# Nanobody mutations against a Shewanella DUF4406 protein

The target is a DUF4406 domain-containing protein from Shewanella.

Target sequence: MITTYIAGPISGNVEANKQAFFKAAEQLAETGRVVLHSAGLPFGLTEPQYMDICYAMIRACNEIVMLPGWRRSAGATAEYYYAKKIGIKIVFVPTGIDIERGMSLVS

Starting nanobody (VHH): EVQLVESGGGLVQPGGSLRLSCAASGFTFSLYFMSWVRQAPGKGLEWVATILEDGSYKDYVDSVQGRFTISRDNAKKSLYLQMNSLRAEDTAVYYCARDEPSDGPDGLGIDKRGQGTLVTVSS

Every structure and binding outcome here is a computational prediction, not a measurement.

## P101V+D103N

P101V+D103N, in the binder's CDR3 (numbered sequentially along the chain), ranks far worse than the starting design. Originally, P101 rests against the target's helical T77, and D103 forms a backbone hydrogen bond with target R72. The candidate has no reliable pose. Losing proline's rigidity may loosen the loop, but D103N also removes a charge, and the effects cannot be separated.

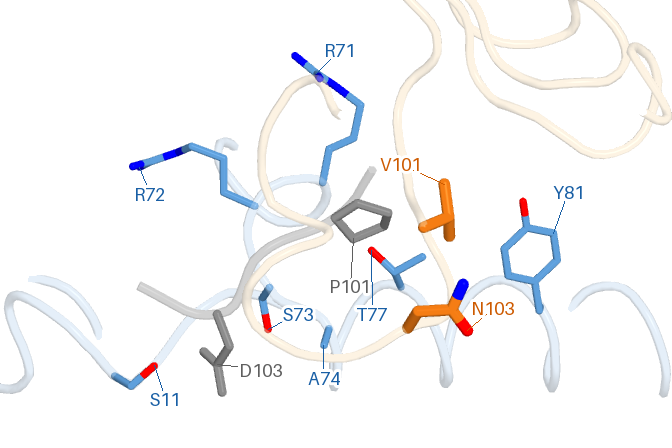
P101V+D103N laid onto the earlier pose near target R72 and T77, with old side chains gray, new ones orange and target residues blue. Throughout, dashed lines are the polar contacts of just the one model drawn; some don't hold up in repeat predictions, and the text doesn't count them.

## P101N+S102E

P101N+S102E is predicted to weaken binding. N101 still meets target T77, but E102 loses serine's backbone hydrogen bond with target S73 and only grazes that loop. Binder F33 also loses contact with T77, suggesting a disturbance that spreads beyond CDR3.

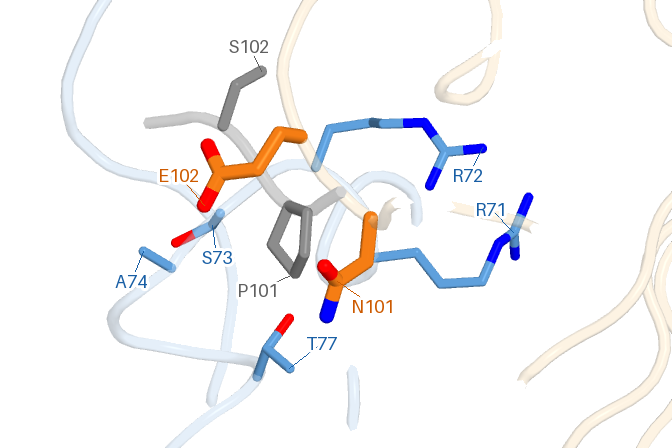
P101N+S102E beside target R71 to A74 and T77.

## T50E+S102W

T50E+S102W is a much poorer predicted binder than the start, and cannot be placed with confidence. In CDR2, T50 lies against target R71 and hydrogen-bonds to it. Glutamate complements arginine in charge but may be too long here, while tryptophan may crowd the spot where binder S102 meets target S73.

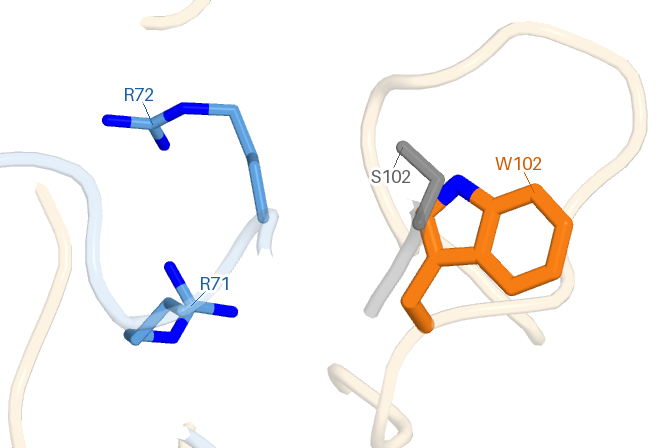
S102W with target R71 and R72.

## D106G+G109S

The CDR3 pair D106G+G109S is predicted to be strongly deleterious. D106 only brushes target R72 and G109 has no steady partner, so direct contacts do not explain why a reliable pose disappears. Adding one glycine and removing another might change the loop's preferred shape.

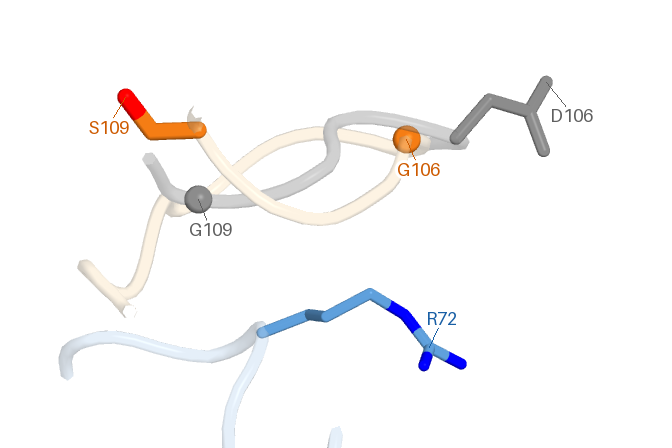
D106G+G109S with target R72.

## Y57F

Y57F, in CDR2, is predicted to strengthen binding and becomes the best design so far. Either ring sits against F92 on a target strand. With the hydroxyl gone, binder framework residue W47 reaches target T95, and binder D59 gains contact with target P94 and a hydrogen bond to the T95 backbone. The less polar ring probably lets this edge of the interface settle closer.

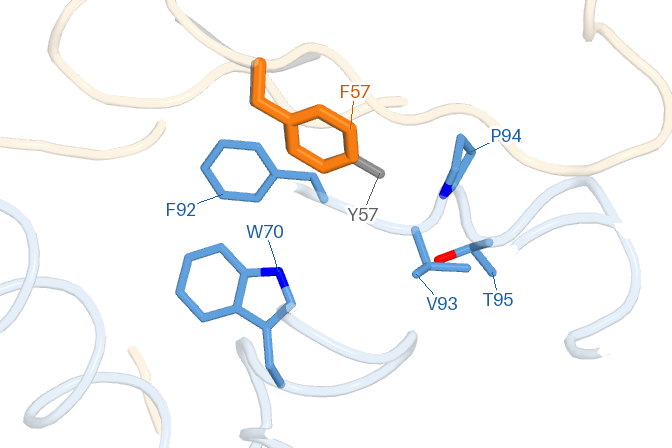
Y57F among target W70 and F92 to T95.

## S56T+P101L

Added to the Y57F design, S56T+P101L ranks far worse and yields no dependable pose. S56 in CDR2 only skims target Y80 and F92, while binder P101 sits on target T77. Leucine keeps a hydrophobic surface but lacks proline's backbone constraint, although threonine's extra methyl could also be responsible.

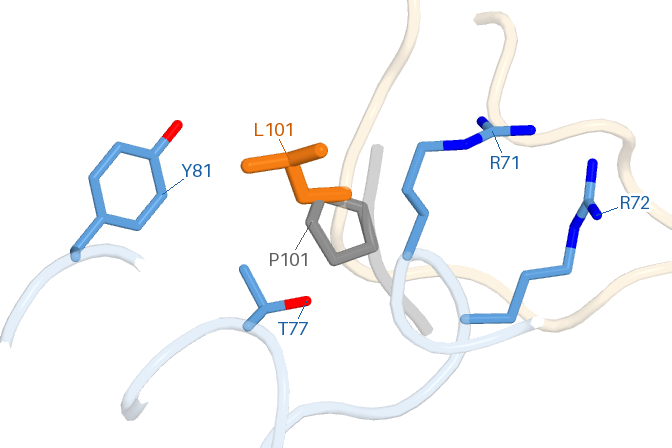
P101L near target R71, R72, T77 and Y81.

## P101W

P101W alone is predicted to weaken binding greatly. Tryptophan keeps the contact with target T77 and adds target S73 and A74, yet the binder's W47 and D59 contacts that came with Y57F vanish. The bulky ring may shift the whole nanobody, gaining local packing at the expense of another part of the interface.

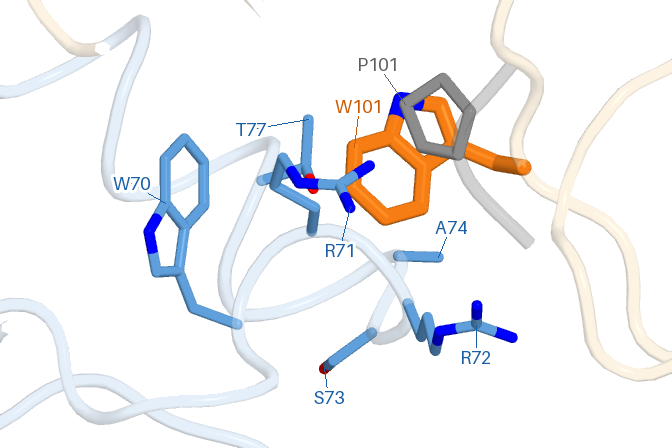
P101W beside target S73, A74 and T77.

## D99Y+D103E

D99Y+D103E is a far poorer predicted binder than the Y57F design. In that design, CDR3's D99 forms salt bridges with target R71 and R72, and binder D103 hydrogen-bonds to the backbone of target A74. The candidate has no convincing placement. Putting a large neutral ring where an acid met the arginines is a plausible cause, though the longer E103 may contribute.

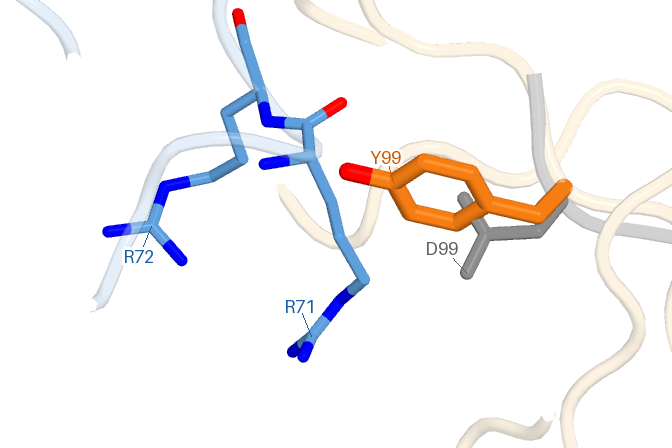
D99Y with target R71 and R72.

## D54Q+L108D

D54Q+L108D ranks far worse, leaving the pose uncertain. Neutral glutamine cannot keep the salt bridge between CDR2's D54 and the target's helical K84. In CDR3, L108 bonds to target R72 through its backbone, so aspartate might act indirectly by reshaping the loop. Neither mutation is tested alone.

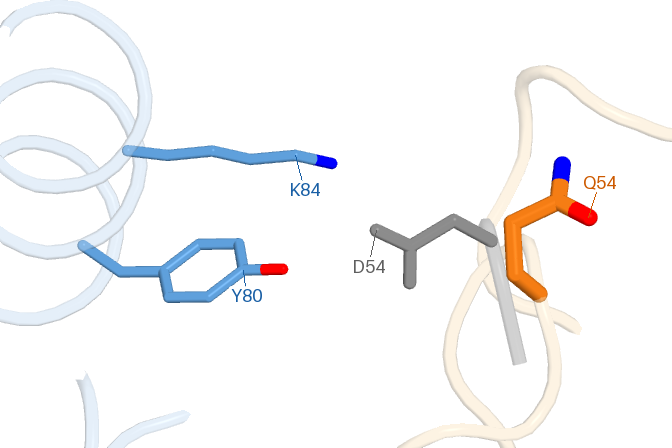
D54Q near target Y80 and K84.

## F33Q+S56F

F33Q+S56F is predicted to be highly deleterious. F33 in CDR1 nestles among target W70, R71, Y80 and Y81, a largely aromatic patch that flexible, polar glutamine would probably fill poorly. S56F also adds bulk beside target Y80 and F92. No trustworthy pose emerges to show which matters more.

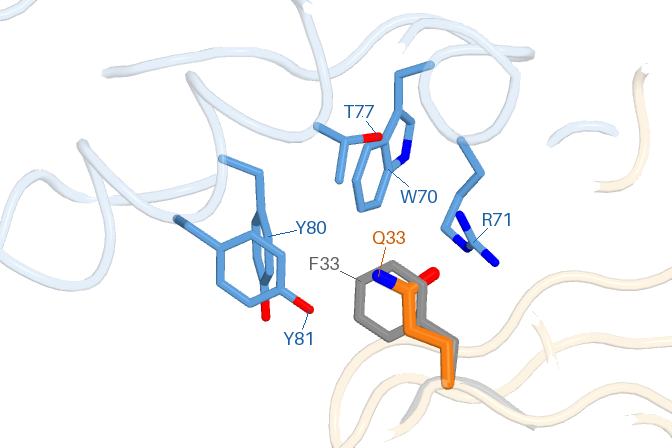
F33Q laid onto the earlier pose among target W70, R71, Y80 and Y81.

## D59V

D59V by itself sharply weakens predicted binding. This CDR2 aspartate lies against target P94 and T95 and hydrogen-bonds to both the side chain and backbone of T95. Valine's side chain cannot make those bonds, which likely explains why the candidate has no well-defined pose.

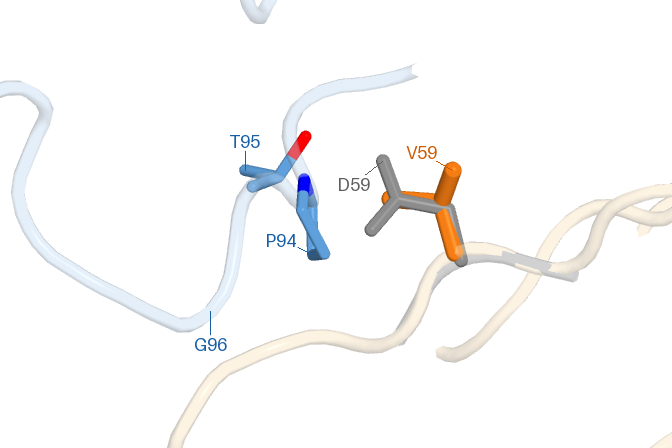
D59V laid onto the earlier pose beside target P94, T95 and G96.

## D99E+E100V

D99E+E100V is a far better predicted binder, and both mutations join Y57F in the best design so far. E99 keeps the salt bridge to target R71 and now also packs against it, though the bridge to target R72 is absent in this model. Binder position 100 makes only glancing contact before and after, and binder D62 loses contact with target G96.

The longer acid may fit R71 better, or valine may suit the loop better than a glutamate with no firm target partner. The credit belongs to the pair.

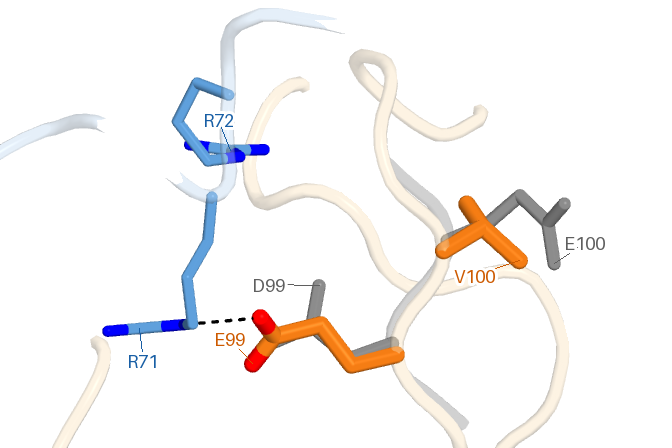
D99E+E100V with target R71 and R72.

## S56Y+D59W

S56Y+D59W ranks far worse than the updated design, with no reliable pose. Binder D59 here has a salt bridge to target R71 as well as its hydrogen bonds to target T95, and tryptophan is ill suited to replace either. This agrees with D59V, although tyrosine at the lightly engaged position 56 could add crowding.

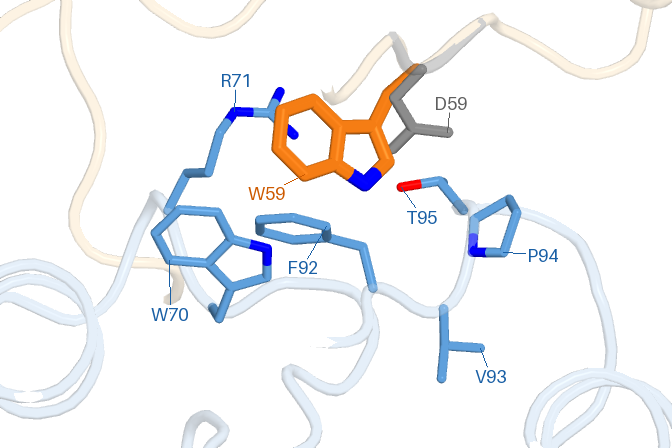
D59W laid onto the earlier pose near target R71, P94 and T95.

## G55S+G104D

G55S+G104D is predicted to be beneficial, and both mutations carry forward. Position 55 in CDR2 has no lasting target contact either way, and D104 in CDR3 only grazes target R72. The visible gain is at binder S102, which now hydrogen-bonds to R72 and pairs its backbone with target S73 and A74. Replacing glycines may steady the loops, and the added acid may suit the nearby arginine.

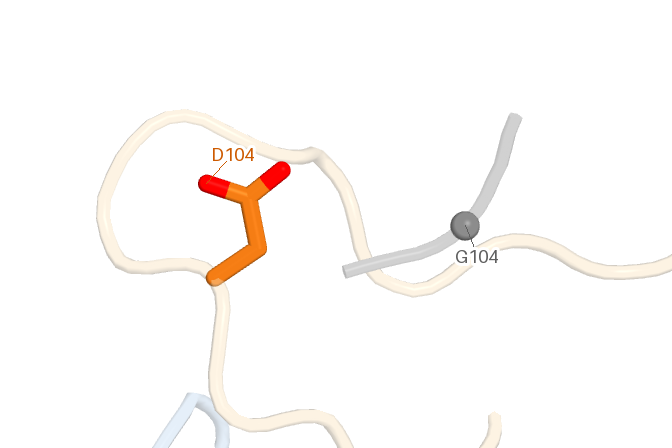
G104D with the old binder laid onto the new pose and no target residue close enough to draw.

## L31D+S102D

L31D+S102D is predicted to be roughly neutral and is not kept. Position 31 in CDR1 hardly reaches target Y81 with either side chain. D102 trades serine's hydrogen bonds for a salt bridge with target R72. Nearby, binder P101 takes over from D103 in packing against target A74, and D103 gains a backbone bond with R72. Gains and losses appear to cancel.

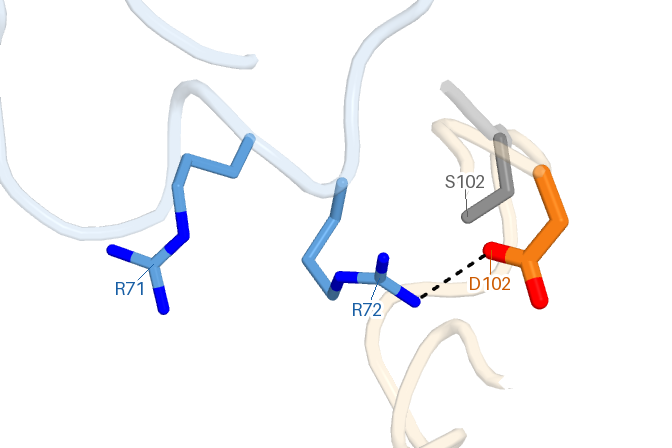
S102D with target R71 and R72.

## F57R+V100A

F57R+V100A ranks far below the best design so far. R57 keeps phenylalanine's contact with target F92 but not with P94, and A100 loses valine's backbone hydrogen bond to target R72. Binder W47 leaves target T95, while binder D59 loses P94 and its bond to the T95 backbone. A new hydrogen bond from the binder's L31 backbone to target Y81 evidently does not compensate.

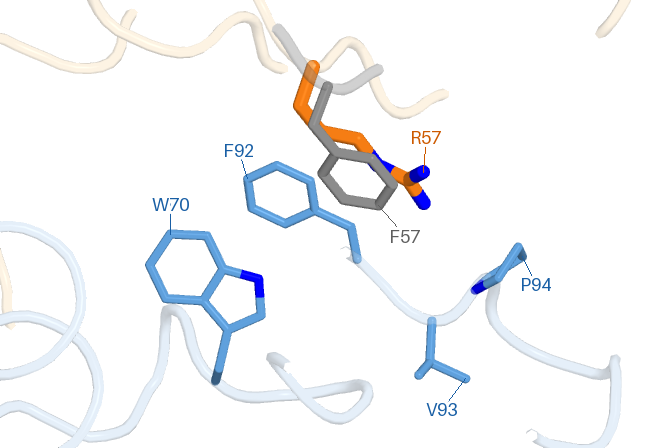
F57R from the paired mutation, near target W70, F92 and P94.

## F57R

F57R alone is also a much poorer predicted binder. The same contacts with target P94 and T95 disappear, despite gains between binder L31 and target Y81 and between binder P101 and target A74. The large drop therefore does not require V100A. Together with Y57F, this suggests that the surface around target F92 and P94 prefers a nonpolar ring.

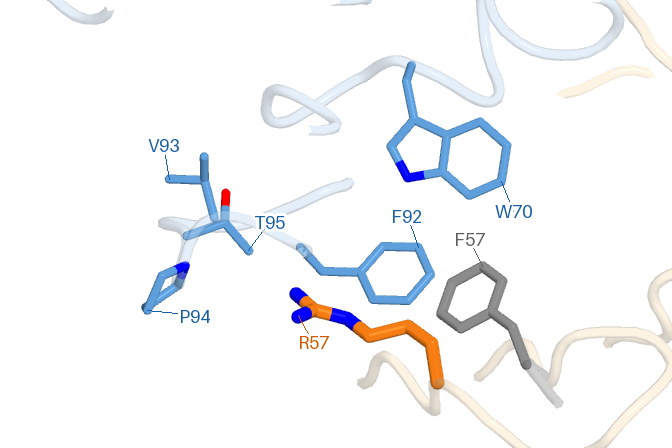
F57R among target W70 and F92 to T95.

## L52A+S102G

L52A+S102G is predicted to weaken binding substantially. In CDR2, L52 fits among target W70, Y80 and F92, whereas alanine scarcely reaches Y80. Binder F57 picks up target W70 and R71, but binder E53 loses target Y80 and binder F33 loses target Y81. G102 retains the backbone pairing and gives up the hydrogen bond to target R72. An underfilled hydrophobic patch seems the likelier cause, though L52A is not isolated.

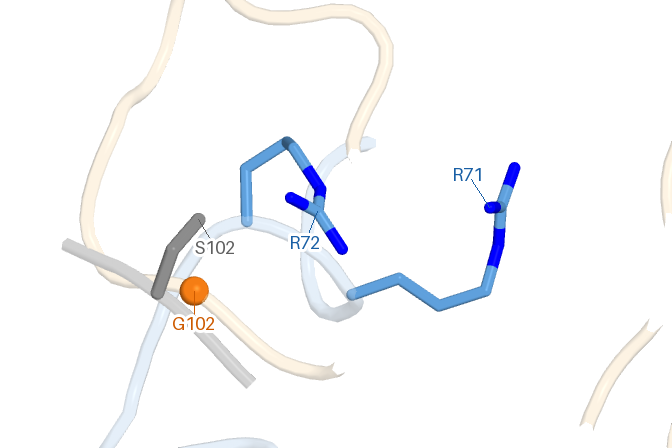
S102G with target R71 and R72.

## G55S+Y57F+D99E+E100V+G104D

The best design overall carries G55S+Y57F+D99E+E100V+G104D. It ranks far better than the start and has a confidently predicted interface.

Final sequence: EVQLVESGGGLVQPGGSLRLSCAASGFTFSLYFMSWVRQAPGKGLEWVATILEDSSFKDYVDSVQGRFTISRDNAKKSLYLQMNSLRAEDTAVYYCAREVPSDDPDGLGIDKRGQGTLVTVSS

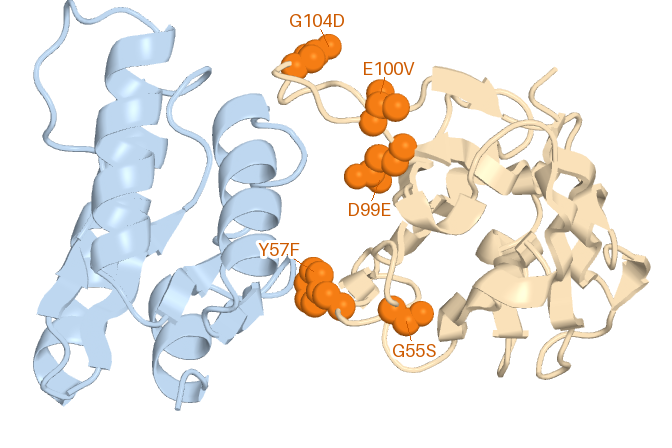
The whole final complex, with the target pale blue, the binder pale orange and side chains that differ from the start as orange spheres.

## What this target wants from a binder

The predictions favor hydrophobic side chains against the target's aromatic surface: binder F33 on W70, Y80 and Y81, binder L52 on W70, Y80 and F92, and binder F57 on F92 and P94. The evidence is cleanest at 57, where phenylalanine outranks both tyrosine and arginine.

Around that core, they favor acids and small polar residues. Binder E53 and D54 pair with target K84, binder T50 bonds to target R71, and binder D59 bonds to target T95. In the final model, binder E99, introduced together with V100, bridges target R71 and R72.

CDR3 also holds the target's R72 to A74 segment through backbone bonds, so its shape probably matters. Proline is favored at 101, since every candidate replacing it ranks worse. Position 102 accommodates serine or, alongside L31D, aspartate, and S55 with D104 is favored over the glycines.

The clearest things to avoid are arginine at 57, valine at 59 and tryptophan at 101. Paired mutations also caution against shrinking L52, making F33 polar, removing the acids at 54 and 99, or assuming that loop positions such as 106 and 109 are free to change because they make little target contact.